The target is an HTH asnC-type domain-containing protein from Alphaproteobacteria: MRFDRAMTTDRTLDRIDRRILRALQAEGRLRNAALAQRVGLSESACLARVRNLENAGVIQGYHARLDPFRVDIGLVLLVEVTLEGRHREERQHFERLVNDLPQIVEASHVSGETDYMLKVVVRGMADWNALKERMTREVGLARVVTHVVMDKPKVFQGYPIAPE

The starting design is a 65-residue minibinder: GLTPAEVERLRARGLAIAKAIFPDARDEDFVVSVDELPDGRYRVTLIKTEGIYEYRIAIEFTTVN

The site is an exposed target strand, Ala142 to Val148, beside a helix carrying Met125, Lys132 and Thr136. The binder's third strand and the loop before it pair with that strand through backbone hydrogen bonds from Ile52, Glu54 and Arg56. All target residues named here are numbered 75 or higher. The structures and outcomes come from computation, with no measurement behind them.

## Round 1

Problem: How do E60L and T62K affect the starting design?

Solution: The predicted effect is positive, and this becomes the working design. Neither position, in the third strand and following loop, steadily touches the target before or after. Binder Tyr53 even loses a hydrogen bond to the backbone of target Lys132, so the contacts do not explain the gain.

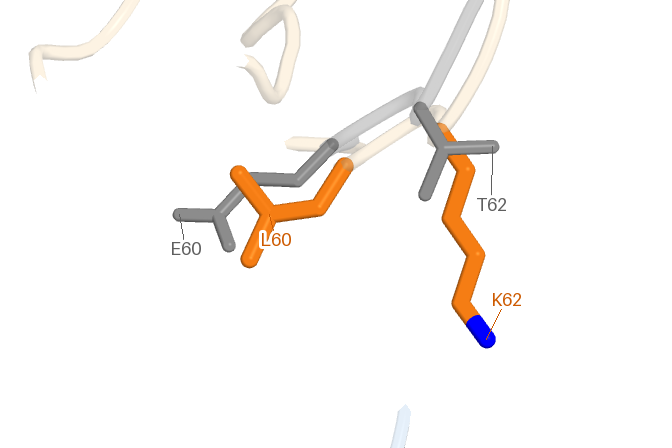
E60L and T62K, with old side chains gray and new ones orange; target residues, blue in other close-ups, are too distant to draw. Here and below, any dashes link polar atoms that lie close in one sampled model; the description keeps to bonds found in a majority of the models.

## Round 2

Problem: What follows from I52A and Y55W?

Solution: The pair comes out far behind in the prediction. Ala52 keeps its backbone bond but loses contact with target Leu141 and Ala142. Trp55 reaches further nonpolar groups, on Leu77, Trp128 and Val148, while giving up tyrosine's hydrogen bonds to Asn129 and Lys132. Binder Ile21 also leaves Met150, suggesting that the larger ring may shift the fit.

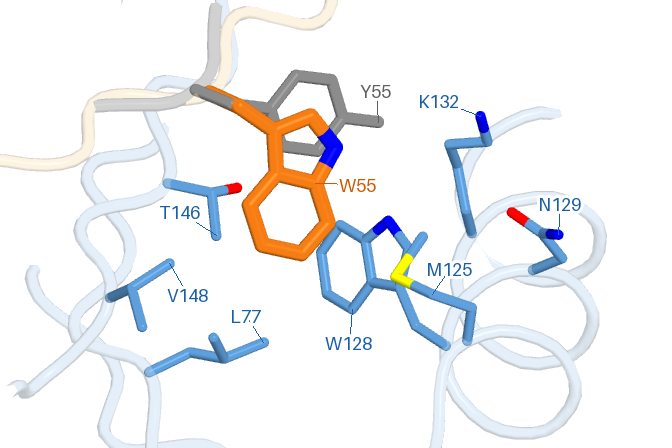
Y55W among target Leu77, Met125, Trp128, Asn129 and Lys132.

## Round 3

Problem: How does the third strand take Y55R, R56K and A58N?

Solution: The predicted effect is strongly negative, and the binder cannot be placed reliably. Tyr55 lies against target Met125 and bonds to Lys132 in the working design, so arginine there might bring like charges together. The other mutations could also contribute.

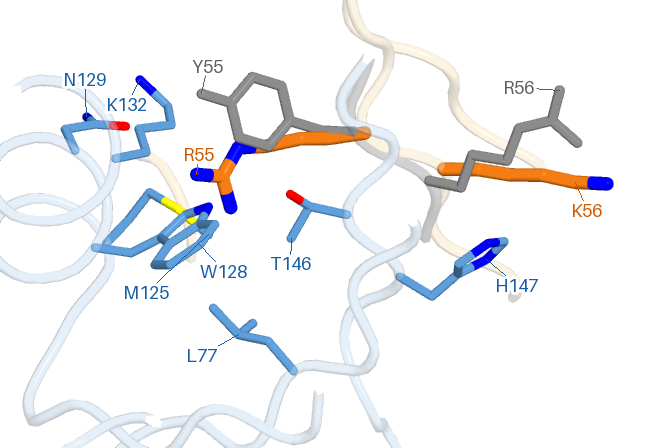
Y55R and R56K laid onto the earlier design's pose, near target Met125, Lys132 and His147.

## Round 4

Problem: What is the effect of K48V with Y53D?

Solution: This variant falls behind in the prediction. Asp53 forms a salt bridge with target Lys132 but loses tyrosine's contact with Val144 and hydrogen bond to Thr136, while binder Arg56 parts from His147. The charge pair may not repay those losses. Position 48, on the second strand, has no lasting target contact either way.

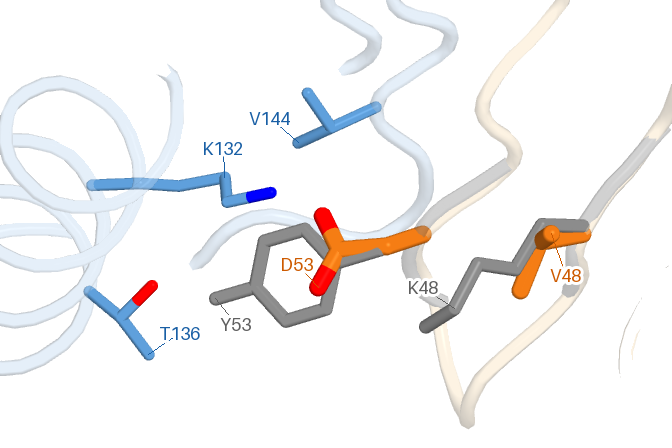
Y53D and K48V, with target Lys132, Thr136 and Val144.

## Round 5

Problem: Where do I17F, Y53T and I57M leave the design?

Solution: It lands far behind in the prediction, without a dependable binding geometry. Threonine may not reach tyrosine's partners, target Val144 and Thr136. Binder Ile17, in the first helix, and Ile57 both lie near Met150, where new shapes might fit poorly.

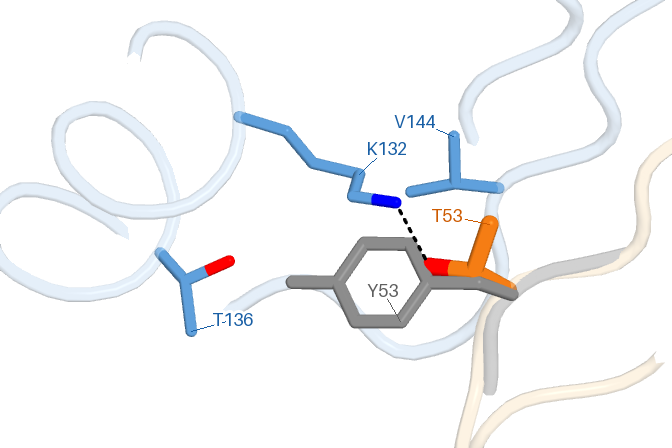
Y53T beside target Lys132, Thr136 and Val144.

## Round 6

Problem: What happens with I21L and I52N?

Solution: The predicted effect is large and negative, and the binder's placement becomes uncertain. Ile21, in the first helix, normally rests on target Leu75 and Met150, and Ile52 on Leu141 and Ala142. Altering branching at one spot and polarity at the other may loosen both ends of the interface.

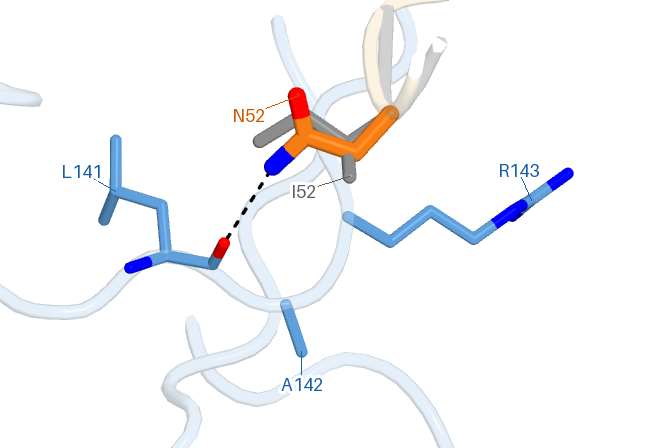
I52N beside target Leu141, Ala142 and Arg143.

## Round 7

Problem: How do F22H and R56S fare?

Solution: They come out far behind in the prediction, yielding no trustworthy complex. In the working design, loop residue Phe22 meets target Met125, and Arg56 lies along Val145 and His147. A more polar ring and a short serine probably cover these surfaces less well.

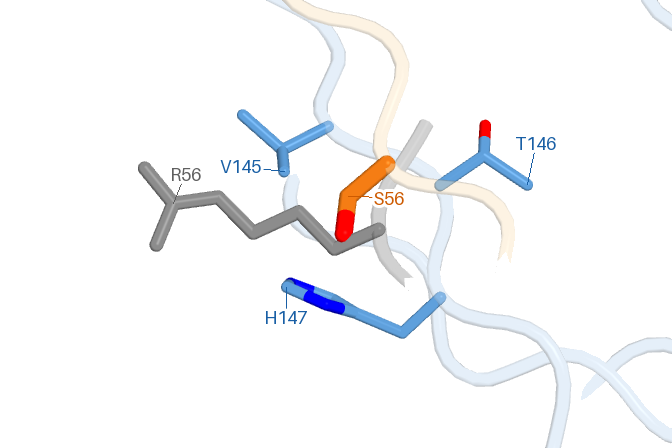
R56S opposite target Val145, Thr146 and His147.

## Round 8

Problem: What do F22M and Y53F do?

Solution: They come out ahead in the prediction and enter the working design. Met22 keeps the contact with target Met125, while Phe53 retains Lys132 and Val144 without the hydrogen bond to Thr136. Binder Ile21 now also reaches Val148. Flexible methionine may let the helix settle closer, though neither mutation is tested alone.

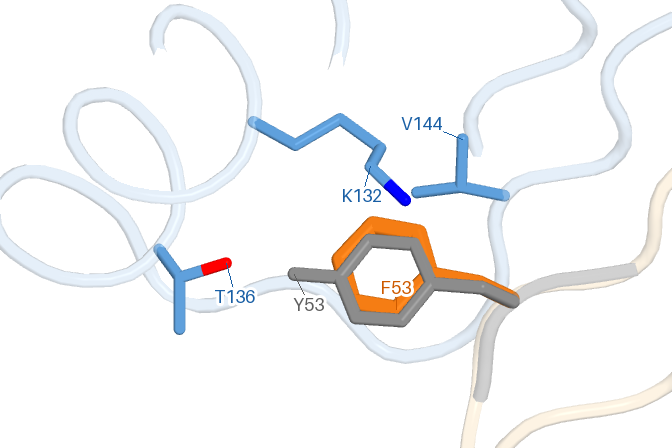
Y53F with target Lys132, Thr136 and Val144.

## Round 9

Problem: How does the design respond to E54D and A58F?

Solution: The predicted effect is negative. Asp54 preserves the backbone bonds and adds a salt bridge to target Arg143, while Phe58 only grazes His147 and Met150. These contacts offer no clear reason for the decline.

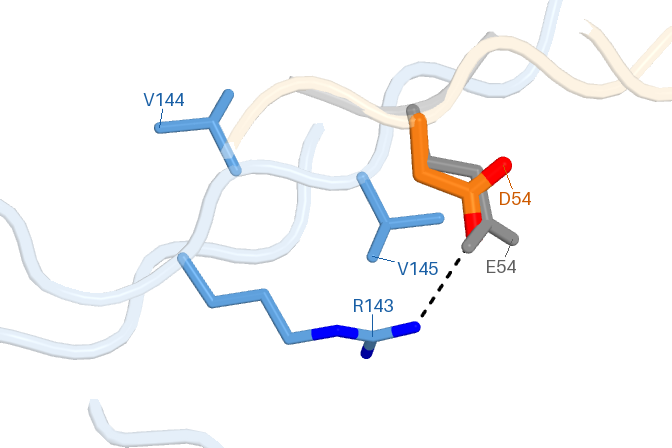
E54D near target Arg143, Val144 and Val145.

## Round 10

Problem: What comes of F53K with Y55W?

Solution: The variant falls far behind in the prediction, with no reliable placement. Lysine replaces a ring resting against target Lys132 and may be repelled by it. Tryptophan at 55 accompanies a large drop again, as in round 2, hinting that it is too bulky.

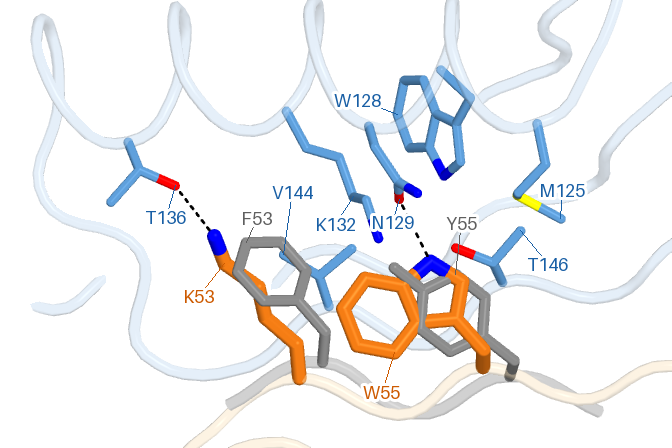
Y55W and F53K, with target Met125, Trp128, Lys132 and Val144.

## Round 11

Problem: What is predicted for I21F, F53K and R56M?

Solution: A strongly negative effect is predicted, and the new contacts cannot be trusted. Phenylalanine may crowd the space Ile21 fills against target Leu75, Val148 and Met150. Lysine near Lys132 and the loss of binder Arg56 are also plausible causes.

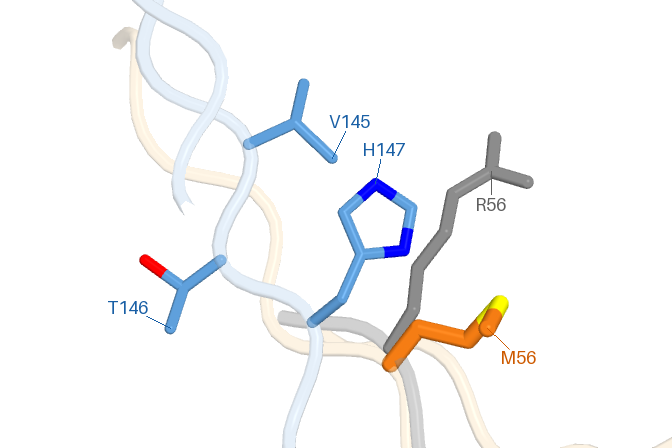
R56M laid onto the earlier design's pose, beside target Val145, Thr146 and His147.

## Round 12

Problem: How do I52L, F53M and R56T compare with the working design?

Solution: They finish far behind in the prediction, leaving the binding arrangement unresolved. Positions 52 and 53 change shape but stay nonpolar. Threonine may be too short to span target Val145 and His147 as Arg56 does, although its share of the loss is unknown.

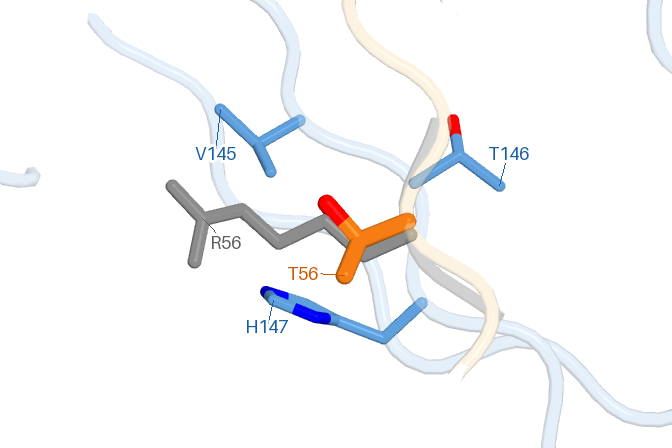
R56T across from target Val145, Thr146 and His147.

## Round 13

Problem: What results from I52Y, E54Q and I57K?

Solution: The predicted effect is sharply negative, and no convincing complex emerges. Ile57 normally sits against target Val148 and Met150, a nonpolar patch likely to disfavor lysine's charge. The added bulk near Leu141 and the lost negative charge near Arg143 could matter too.

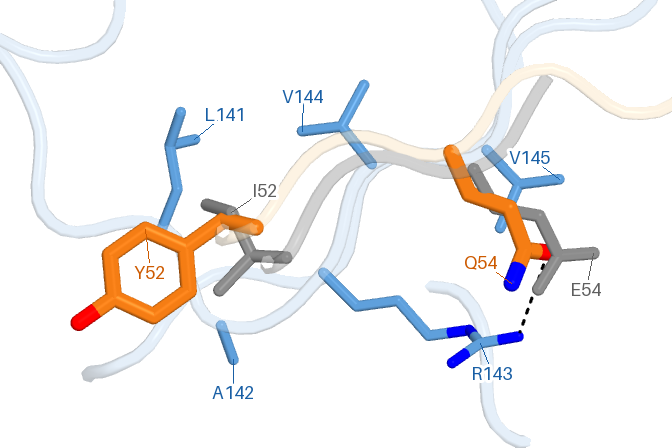
E54Q and I52Y along target Leu141 to Val145.

## Round 14

Problem: What do I52Q, Y55T and I57V do together?

Solution: They come out about level in the prediction, and the working design stays. Gln52 loses target Leu141 but keeps Ala142 and its backbone bond. Thr55 retains only Thr146, and Val57 still covers Val148 and Met150. Apparently neither Ile52 nor Tyr55 is indispensable in this combination.

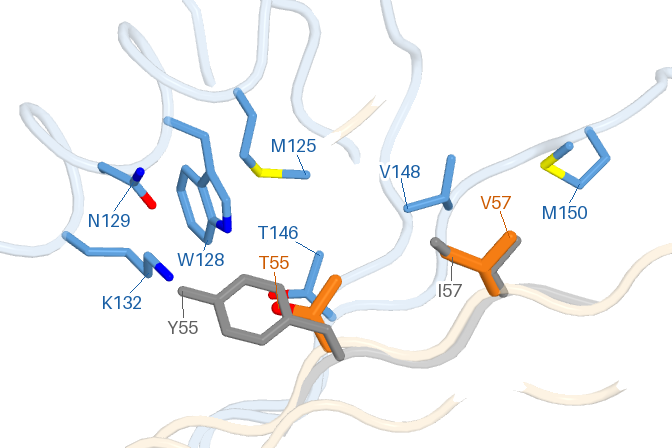
Y55T and I57V, with target Met125, Lys132, Thr146, Val148 and Met150.

## Round 15

Problem: How does F53S combine with E54D?

Solution: The predicted effect is roughly neutral, and neither is kept. Ser53 trades the ring's packing against target Lys132 and Val144 for a hydrogen bond to Lys132. Asp54 maintains the strand pairing, and binder Tyr55 gains contact with Asn129. The new interactions may offset the missing ring.

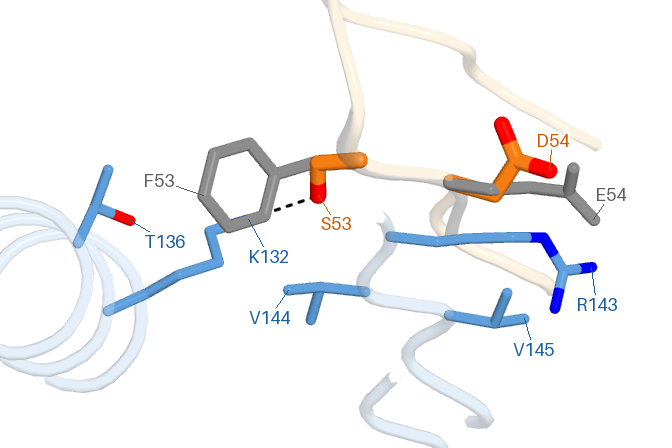
E54D and F53S near target Lys132, Arg143, Val144 and Val145.

## Round 16

Problem: What is the outcome of I21V and I59Y?

Solution: The pair comes out behind in the prediction. The shorter Val21 keeps target Leu75 and Val148 but loses Met150. Tyr59, on the third strand, now leans on that methionine, which Ile59 only brushes. Covering Met150 from there may be a poor substitute.

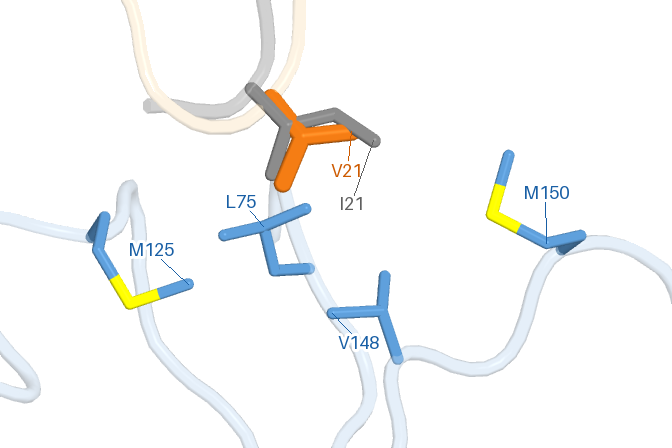
I21V with target Leu75, Met125, Val148 and Met150.

## Round 17

Problem: Where do P4A, F53Y and A58T take the design?

Solution: It moves ahead in the prediction, and all three are carried forward. Tyr53 regains its hydrogen bond to target Thr136 and touches Glu133 as well as Lys132 and Val144. Ala4, in the first helix, makes no stable contact, and Thr58 skims Met150 as alanine does. The restored hydroxyl may help, as may threonine's preference for strands, but their effects cannot be separated.

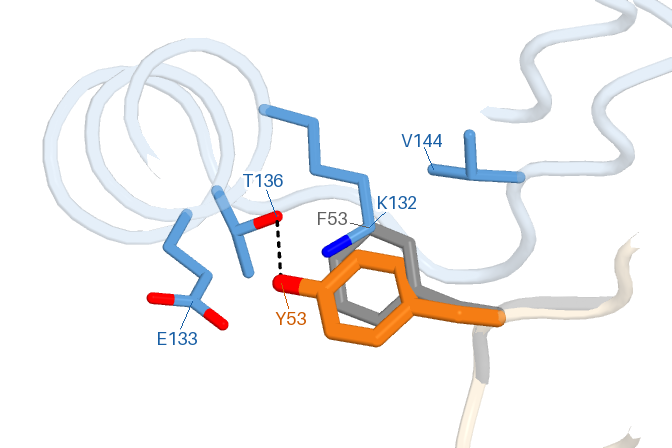
F53Y beside target Lys132, Glu133, Thr136 and Val144.

## Round 18

Problem: What happens with A4E, T58A and L60E?

Solution: Their predicted effect is negative. Positions 4 and 60 still lack steady target contacts, and position 58 still only skims target Met150, so the interface gives no explanation. Exchanging threonine and leucine for weaker strand formers might affect the binder's own fold.

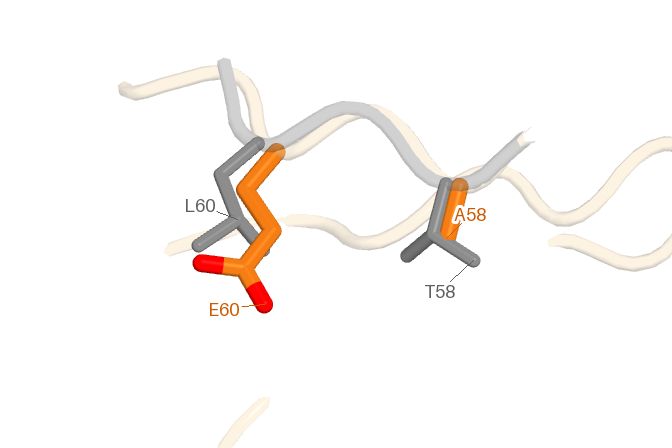
T58A and L60E, with no target residue near enough to draw.

## Round 19

Problem: How do I52L, R56M and I59M fare?

Solution: The prediction puts them far behind. The backbone bonds survive, but Leu52 shifts from target Ala142 to Val144, Met56 loses Val145, and binder Tyr53 loses Glu133. Position 59 stays marginal. A new salt bridge from binder Glu50 to Lys132 apparently cannot make up for the altered packing.

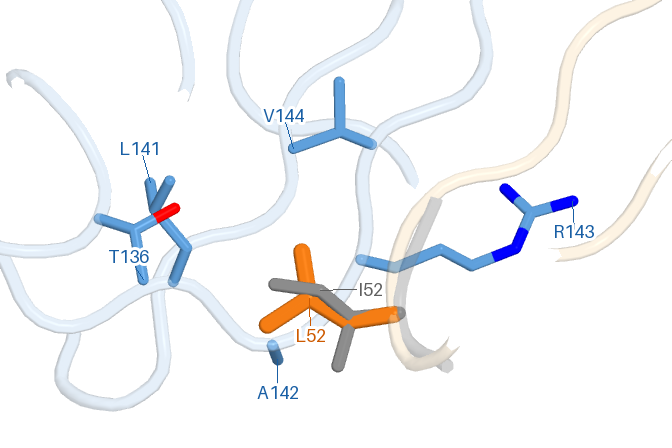
I52L among target Thr136, Leu141, Ala142 and Val144.

## What the target wants

The best design comes from round 17 and stands far ahead of the start in the prediction. It carries P4A, F22M, A58T, E60L and T62K: GLTAAEVERLRARGLAIAKAIMPDARDEDFVVSVDELPDGRYRVTLIKTEGIYEYRITILFKTVN

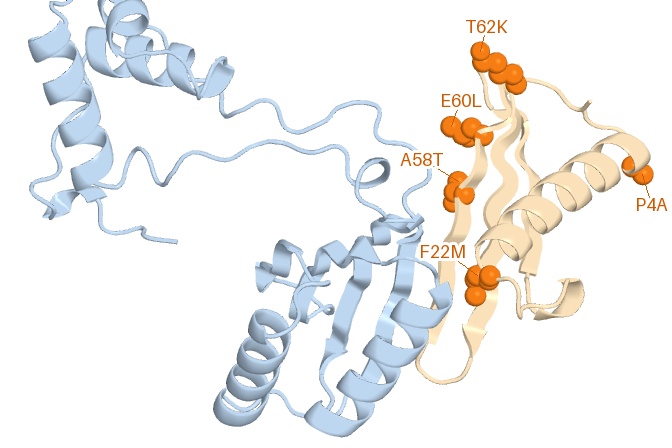
The final complex, with the target pale blue, the binder pale orange and side chains that differ from the start as orange spheres.

The predictions favor a binder that extends the target's sheet, with backbone bonds from positions 52, 54 and 56 to target Val144, Thr146 and Val148. They favor arginine at 56, lying along Val145 and His147: every variant replacing it falls far behind, though always with other mutations present.

Around that strand, they favor medium-sized nonpolar side chains: binder Ile21 and Ile57 on the patch formed by target Leu75, Val148 and Met150, Met22 against Met125, and Ile52 against Leu141 and Ala142. Tyrosines at 53 and 55 combine packing with hydrogen bonds to the target helix. There is some latitude, since Gln52, Thr55 and Val57 together hold level, as does Ser53 with Asp54.

The predictions disfavor combinations that put charge at 53, 55 or 57, tryptophan at 55, or a different shape at 21. Variants that add a salt bridge still fall behind, so the modelled preference is to preserve the strand pairing and its surrounding packing before adding charge pairs.